# Side-chain swaps in a minibinder against a PadR-like regulator

The target is a transcriptional regulator of the PadR-like family.

Target sequence: MTKSAEDCCDMRGMLGFLILFLLSKKPMHGQEIAGEISKRKGEKKPSPGTIYPALKSLRESGFIIEEKDGKTIVYSLTVRGENALKVAKRKFVRTFFGIFPDQGFAQKYNA

Starting minibinder sequence: SKEEDEAFIKRLVKEIREELKDRKVLKRVSDEPLYRLVKFFFNNLKADGFSKEQIKTIVIDIVDFLLSQ

Predicted starting complex, target first:
């Protein structure tokens, strides 16, 4: 039915969305990203959807870049990554609120 | 339990309105669409094993982002 690659904001892309969102605040080391996204309570091991495959996929898609800072790696958004995040934002707003934020956002919900 | 989750989600919606009260757009959004959005992120993050404390922080930041210019 639906082809992939164009659905960066679907349920399978939630981890990708979270990584882009976090990096929109500031560049981060991998440990910071891992702490925000894959930390599990109760001593649970990392899930099959660990962040490093998602980071690899985002880098290969051109949405993030790696830069070495001494012996650690710092991730940051590219222009394409910023744009992908804007597209995801628009899709979430449309899905849940029914209109774009900059176009009379709450018009349908005023009784 | 489901009841506890629903209560948490409803409390989170109220907290979002307090934390982000300066967002003009949020004043025009009724509770129903906001509840659906918060519930969507809550269910997905819970399934990924995030704690309720982590979910609260993440969802407030996400909503702030979604409603920003």
């Amino acid at each position: 039915m639906t082809k992939s690659a164009e659905d960066c904001c679907d349920m399978r892309g939630m981890l990708g969305f979270l990584i882009l969102f976090l990096l929109s605040k500031k560049p981060m080391h991998g440990q910071e990203i891992a702490g925000e996204i894959s930390k599990r309570k109760g001593e649970k091991k990392p899930s099959p959807g660990t962040i490093y495959p998602a980071l690899k996929s985002l880098r290969e898609s051109g949405f993030i870049i790696e830069e070495k800072d001494g012996k650690t790696i710092v991730y940051s958004l590219t222009v394409r990554g910023e744009n992908a995040l804007k597209v995801a934002k628009r899709k979430f707003v449309r899905t849940f609120f029914g209109i774009f934020p900059d176009q009379g956002f709450a018009q349908k919900y005023n009784a | 339990s489901k009841e506890e989750d629903e209560a948490f989600i409803k409390r989170l919606v109220k907290e979002i309105r307090e934390e982000l009260k300066d967002r003009k757009v949020l004043k025009r959004v009724s509770d129903e669409p906001l509840y659906r959005l918060v519930k969507f992120f809550f269910n997905n993050l819970k399934a990924d094993g995030f704690s309720k404390e982590q979910i609260k922080t993440i969802v407030i930041d996400i909503v702030d982002f979604l409603l920003s210019q």

Every structure and binding outcome here is a prediction from a modelled interface, with nothing measured.

## Helix 3 and its neighbors

What does L45F/D48E, a pair of swaps in binder helix 3, do to the starting design?

Result: The modelled interaction gets stronger, and this design becomes the parent sequence, the one on which further swaps are made. Binder L45 only grazes target L18, whereas F45 rests against both target M14 and L18. Binder E48 brushes target L15 and T50, where D48 has no steady partner. The larger ring plausibly fills a hydrophobic patch, though neither swap is tested alone.

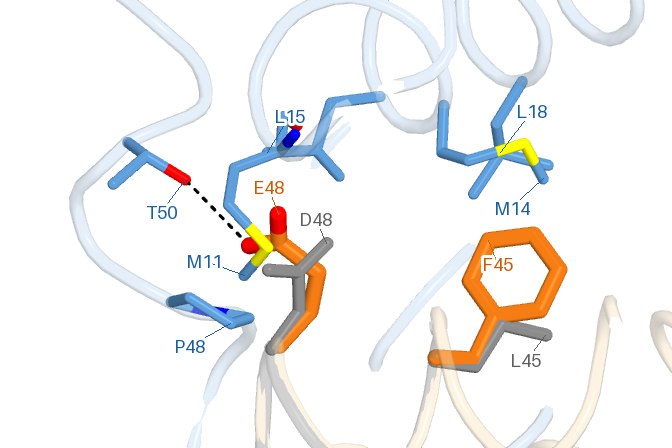
L45F/D48E near target M14, L15, L18 and T50, with old side chains in gray, new ones in orange and target residues in blue. Dashes in these pictures mark polar contacts in a single prediction; a bond that most other predictions lack is treated as absent in the text.

How does the binder respond to the added charges of L34E/L37K/S51D?

Result: The predicted loss is large, and no reliable binding arrangement emerges. In the parent sequence, helix 3 places L37 against target F96 and F97 and L34 at the edge of target F97, while binder loop residue S51 has no steady contact. Burying charge beside aromatic rings is a likely cost.

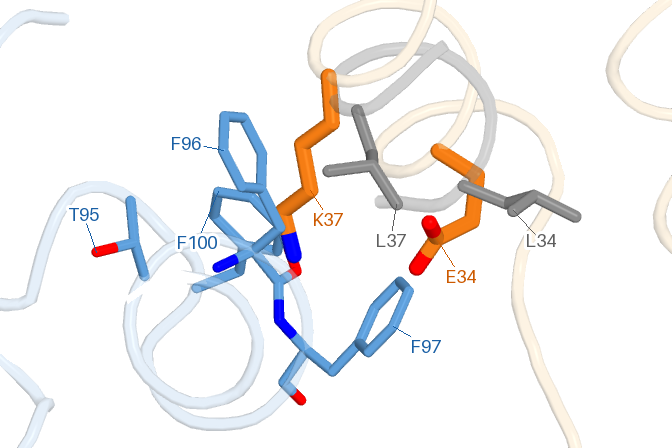
L34E/L37K laid onto the parent pose, near target F96, F97 and F100.

What follows from A47L/Q54F/I62E, spanning binder helices 3 and 4?

Result: This design is predicted to be strongly deleterious and cannot be placed on the target with confidence. Binder A47 has no steady partner, but Q54 hydrogen-bonds to the backbone of target I37, and binder I62 lies against target F17. A phenylalanine side chain cannot make that bond, and glutamate suits an aromatic surface poorly, so either could contribute.

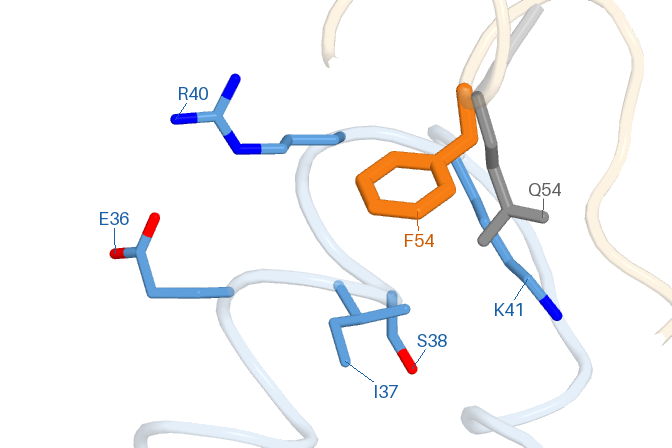
Q54F laid onto the parent pose, beside target I37 and R40.

What if binder helix 3 trades an amide for a hydrocarbon with N44L?

Result: The modelled interaction gets much weaker. Both side chains contact target M14, but with leucine the binder shifts: F45 leaves target M14, and binder Q54 loses its hydrogen bond to target I37. A hydrophobic neighbor does not guarantee that a hydrophobic swap will fit.

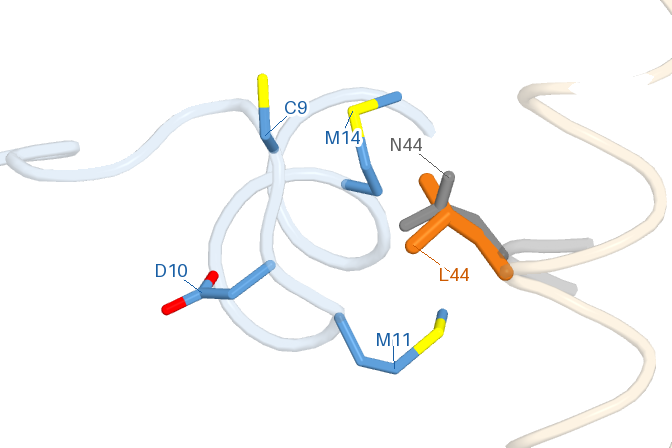
N44L with target D10, M11 and M14.

## The end of helix 4 and the patch around target M14

How does a larger ring, F65W, fare in binder helix 4?

Result: It brings a predicted gain, and W65 joins the parent sequence. Like phenylalanine, tryptophan contacts target F17, F21, L85 and K89, and its backbone hydrogen-bonds to that lysine. Binder I62 gains contact with target F21, although binder Q54 loses its bond to target I37. The broader ring probably covers the same hydrophobic surface more fully.

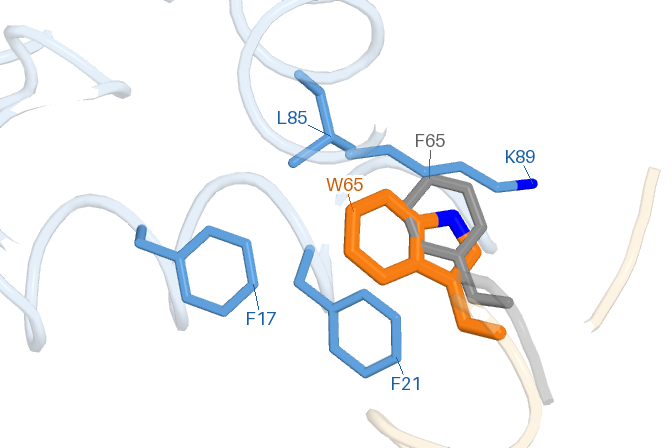
F65W among target F17, F21, L85 and K89.

Does Q69D, at the binder's C terminus, make a difference?

Result: It is predicted to be neutral, so Q69 stays. The backbone of binder Q69 hydrogen-bonds to target K89, while D69 only skims that lysine. Opposite charges may do little at a chain end, which tends to be mobile and exposed to water.

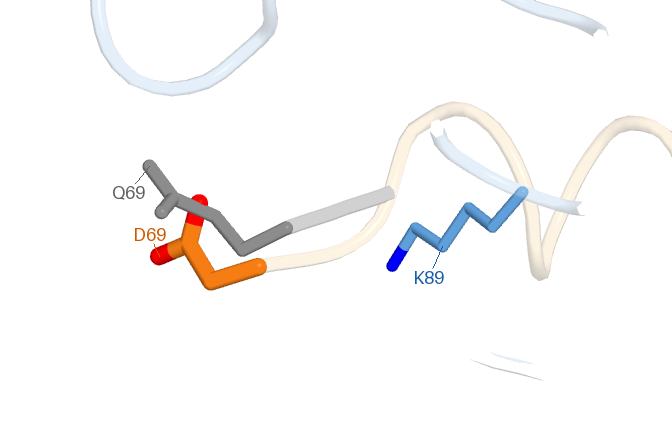
Q69D beside target K89.

What is the effect of N44D, which turns an amide into an acid in binder helix 3?

Result: The modelled interaction weakens. Binder D44 still meets target M14, while binder V29 loses target F105; these contacts do not clearly explain the outcome. Since leucine also does worse here, the position may prefer a side chain that is polar but uncharged.

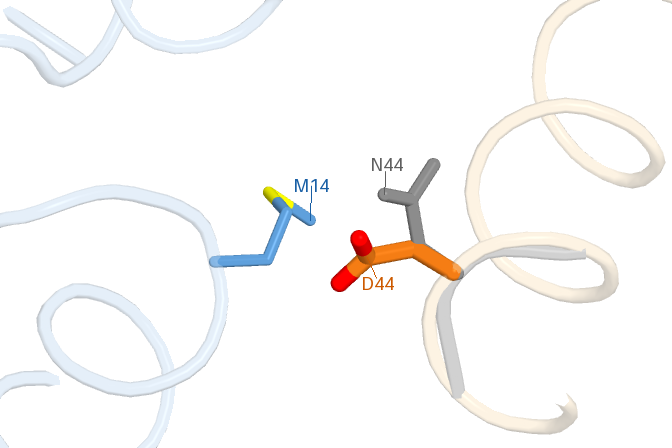
N44D beside target M14, with the old binder laid onto the new pose.

## Along the target helix from K89 to F97

What does E48Q/E53K/L66A do across binder helices 3 and 4?

Result: A large loss is predicted. Binder L66 nestles against target K89, F92 and V93, whereas A66 hardly reaches target K89 and V93. Binder K53 comes near the like charge of target K41, where E53 has no steady contact, and binder position 48 stays peripheral. Lost packing and charge repulsion are both plausible causes.

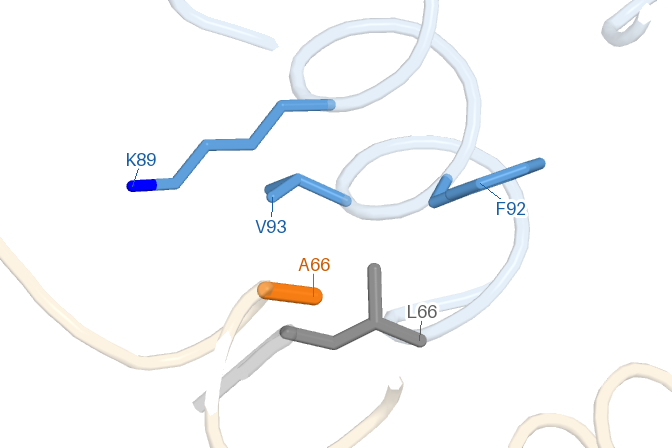
L66A facing target K89, F92 and V93.

How does P33S, early in binder helix 3, compare with the parent sequence?

Result: Predicted binding is about the same, and proline is kept. Binder P33 lightly touches target F96 and F97; serine does likewise and also brushes target F100. Such glancing contacts probably contribute little either way.

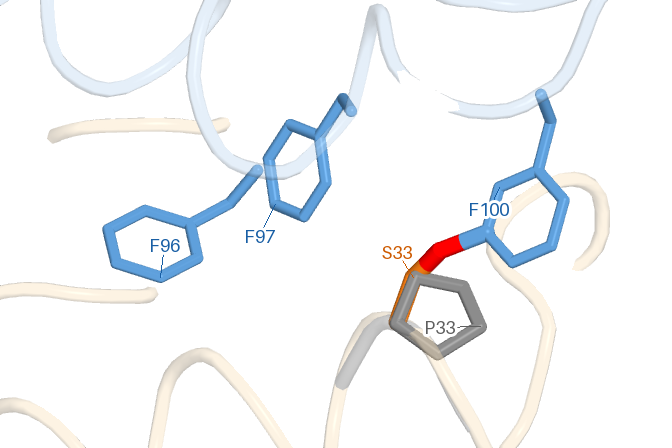
P33S near target F96, F97 and F100, with the old binder overlaid on the new pose.

What comes of R28Y/L66P, in binder helices 2 and 4?

Result: The pair is predicted to be highly deleterious, leaving no dependable model of the complex. Binder R28 merely grazes target Y109, while binder L66 sits firmly against target K89, F92 and V93. Proline is the likelier cause, because it lacks both leucine's reach and the backbone NH that a helix uses for hydrogen bonding.

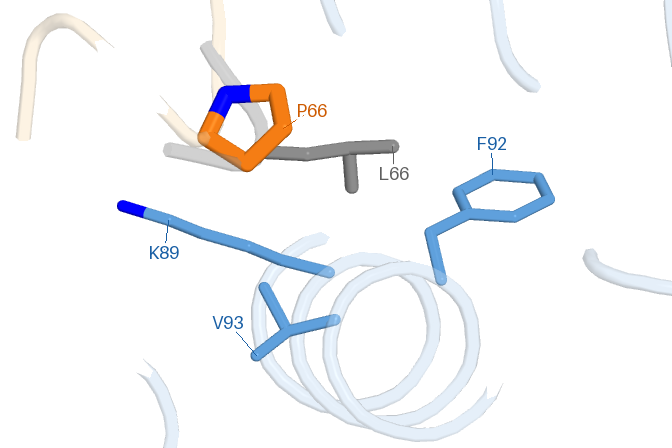
L66P with target K89, F92 and V93.

What happens when L37Y/F40V/L66Y redistributes the binder's aromatic rings?

Result: The modelled interaction becomes far weaker. Binder F40 lies against target F92 and F96, but V40 only brushes target M11. Binder Y37 trades target F97 for F92, and binder Y66 loses target V93. The whole binder shifts, suggesting that rings added elsewhere do not simply replace the one removed.

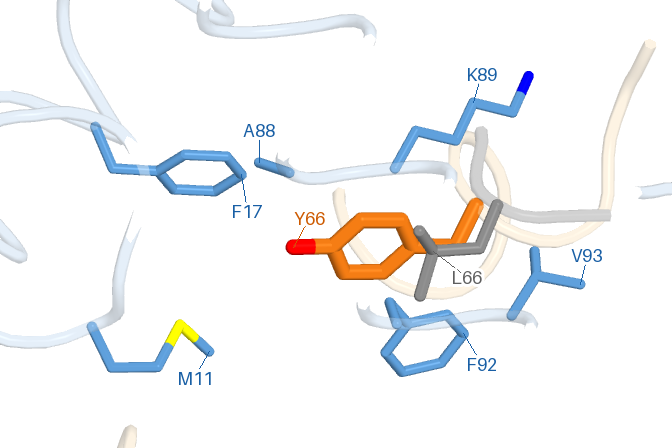
L66Y near target F17, K89, F92 and V93.

Where does F41L/E53D/L67F, in binder helices 3 and 4, leave the design?

Result: The combination is predicted to be neutral and is not carried forward. Binder F41 spans target M14, F17 and F92, of which L41 keeps only the last. Binder F67 retains leucine's contact with target F97 and adds target F105, while neither acid at binder position 53 has a steady partner. A loss at one site may offset a gain at another.

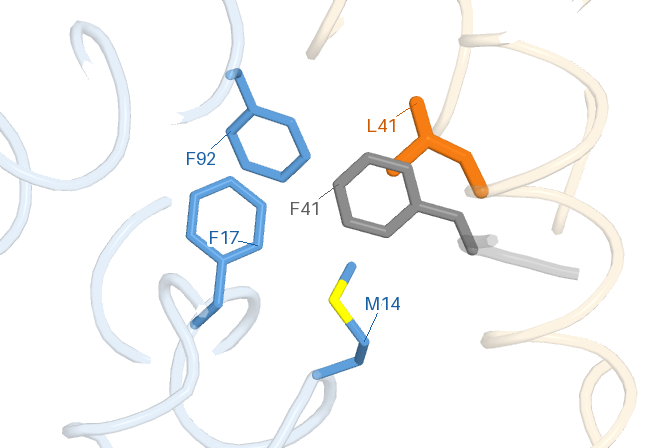
F41L with target M14, F17 and F92.

What does L66F do on its own in binder helix 4?

Result: It produces a predicted loss. Phenylalanine keeps leucine's contacts with target K89, F92 and V93 and adds target F97, while binder Q54 gains contacts at target I37 through K39. Binder V29 loses target F105, but that also happens in neutral designs. The contacts do not explain this outcome, though a rigid ring may fit the site awkwardly.

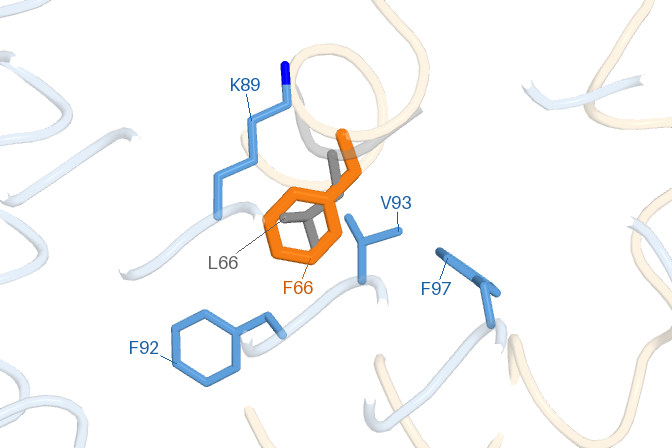
L66F among target K89, F92, V93 and F97.

How does binder helix 4 take to I62F/L66M/L67Y?

Result: Predicted binding falls sharply, and the binder's placement becomes uncertain. In the parent sequence, binder I62 meets target F17 and F21, binder L66 meets target K89, F92 and V93, and binder L67 meets target F97. The replacements are bulkier or longer and together may crowd this face, despite remaining largely hydrophobic.

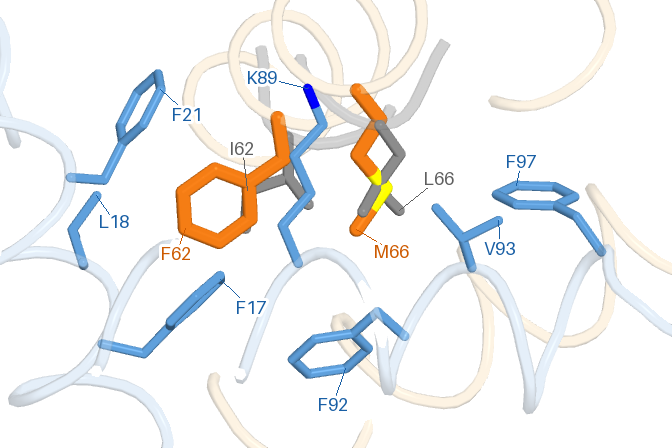
I62F/L66M near target F17, F21, K89 and F92.

## The rim and the adjoining core

Does V25L, a longer side chain in binder helix 2, change anything?

Result: The modelled interaction is essentially unchanged, so valine remains. Binder V25 touches target F105, while L25 finds no steady partner; elsewhere, binder Q54 regains its bond to target I37. The valine contact appears to be dispensable.

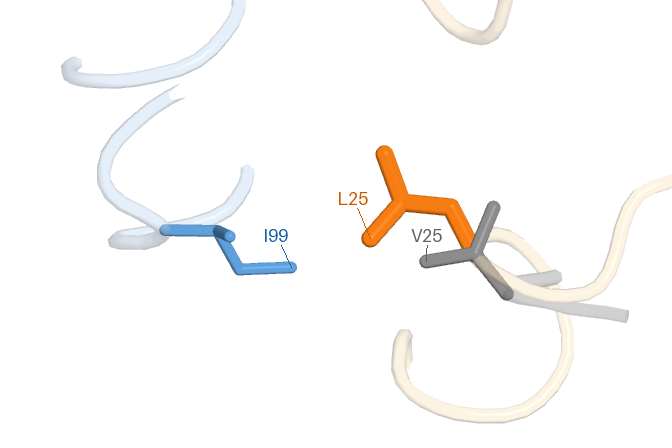
V25L near target I99, with the old binder laid onto the new pose.

What about F45I/F50L/D61Y, running from binder helix 3 through the loop into helix 4?

Result: These swaps are predicted to be deleterious. Binder I45 keeps target M14 and L18, but binder L50 retains only target I37, giving up L18. Binder Y61 still lies on target F21 but lacks aspartate's salt bridge to target K25. The binder shifts, and either the missing charge pair or the thinner packing could be responsible.

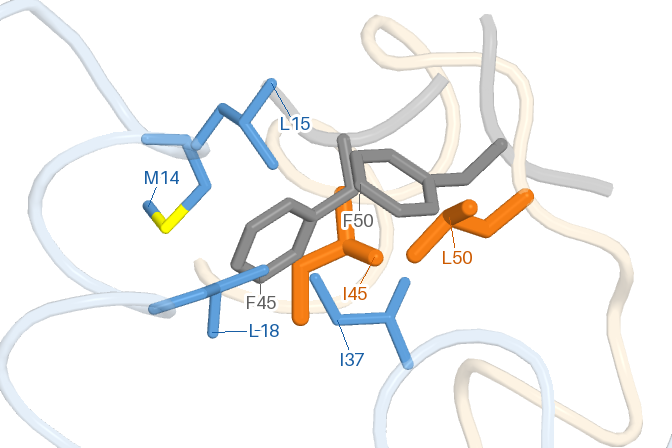
F45I/F50L with target M14, L15, L18 and I37.

How does F41W/N44D play out in binder helix 3?

Result: The predicted loss is large. Binder W41 keeps target M14 and F92 but loses F17, binder D44 stays on target M14, and binder S68 loses a hydrogen bond to target K89. Because N44D alone costs less, tryptophan probably adds to the penalty.

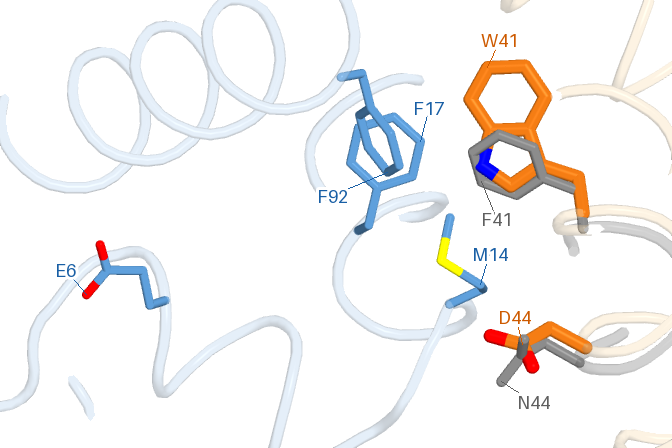
F41W/N44D near target M14, F17 and F92.

What do the polar swaps P33S/T57D bring to binder helices 3 and 4?

Result: There is no clear predicted change, and the parent sequence stands. Binder S33 now hydrogen-bonds to the backbone of target F96, which proline only grazes. Binder D57 rests on target R40 as threonine does, without a salt bridge. The new hydrogen bond may merely replace one with water.

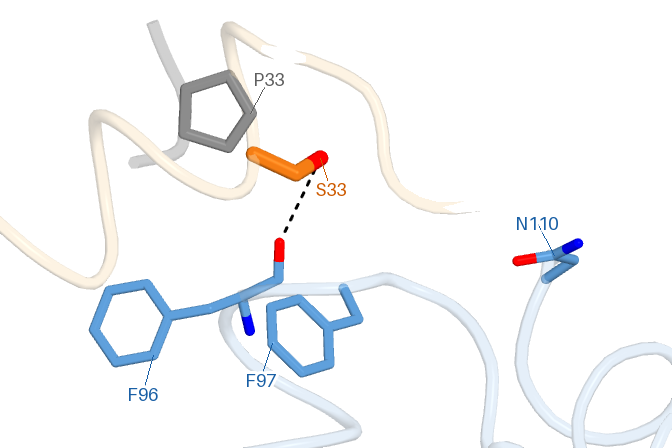
P33S with target F96, F97 and N110.

What is the outcome of R36Q/T57S/L66I, in those same helices?

Result: The design is predicted to be beneficial, and all three swaps are kept. Binder Q36 preserves arginine's contact with target F96, binder S57 loosens contact with target R40, and binder I66 retains only target F92 among leucine's partners. Binder Q54 recovers its bond to target I37, although that bond also appears in neutral and weaker designs. The contacts offer no clear explanation, and no single swap can take the credit.

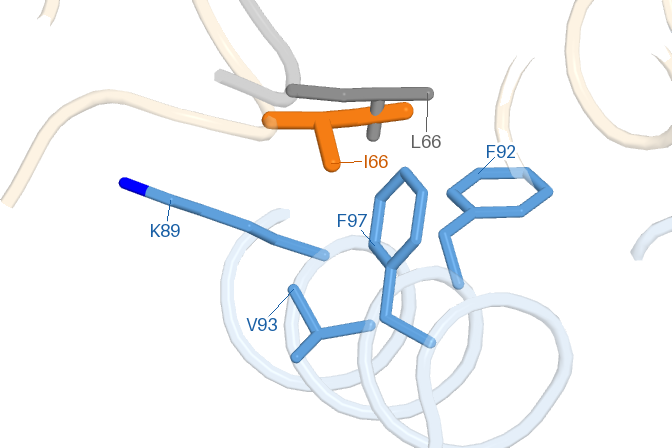
L66I with target K89, F92, V93 and F97.

## What the target wants from a binder

The best design overall carries R36Q/L45F/D48E/T57S/F65W/L66I. Its interface is modelled with confidence, and its predicted interaction is far stronger than that of the starting design.

Final sequence: SKEEDEAFIKRLVKEIREELKDRKVLKRVSDEPLYQLVKFFFNNFKAEGFSKEQIKSIVIDIVDWILSQ

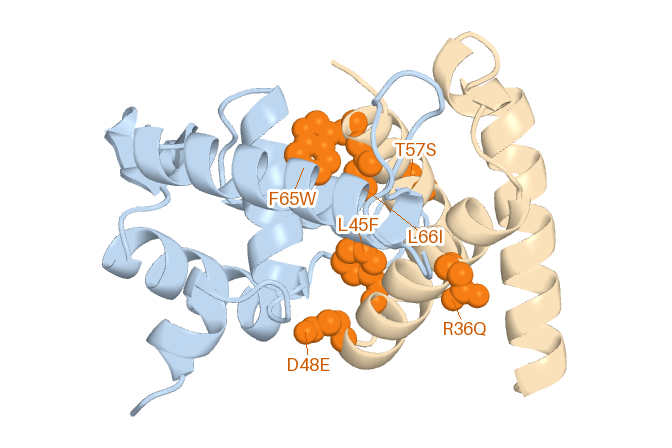
The final complex, with the target in pale blue, the binder in pale orange and side chains that differ from the start as orange spheres.

The predictions favor a hydrophobic face built from binder helices 3 and 4. On helix 3, that means leucine at 37 against target F96 and F97, and phenylalanines at binder 40, 41 and 45, which together cover target M14, F17, L18, F92 and F96. Binder F50 extends this face to target I37. On helix 4, they favor tryptophan at 65, the only gain traced to a single swap, with branched aliphatic side chains at 62 and 66 against target F17, F21 and F92.

Among polar positions, the predictions favor an uncharged asparagine at binder 44. The best design also keeps binder D61 paired with target K25, and hydrogen bonds from binder Q54 to target I37 and binder S68 to target K89, though none of these is tested alone. The swaps tried at binder 25, 33 and 69 matter little.

The clearest things to avoid are leucine or aspartate at binder 44 and phenylalanine at binder 66. Combined swaps also argue, less directly, against charges at binder 34, 37 or 62, a small side chain at 40, tryptophan at 41, and alanine, proline or tyrosine at 66. In these models, the fit of each side chain seems to matter more than added bulk or extra contacts.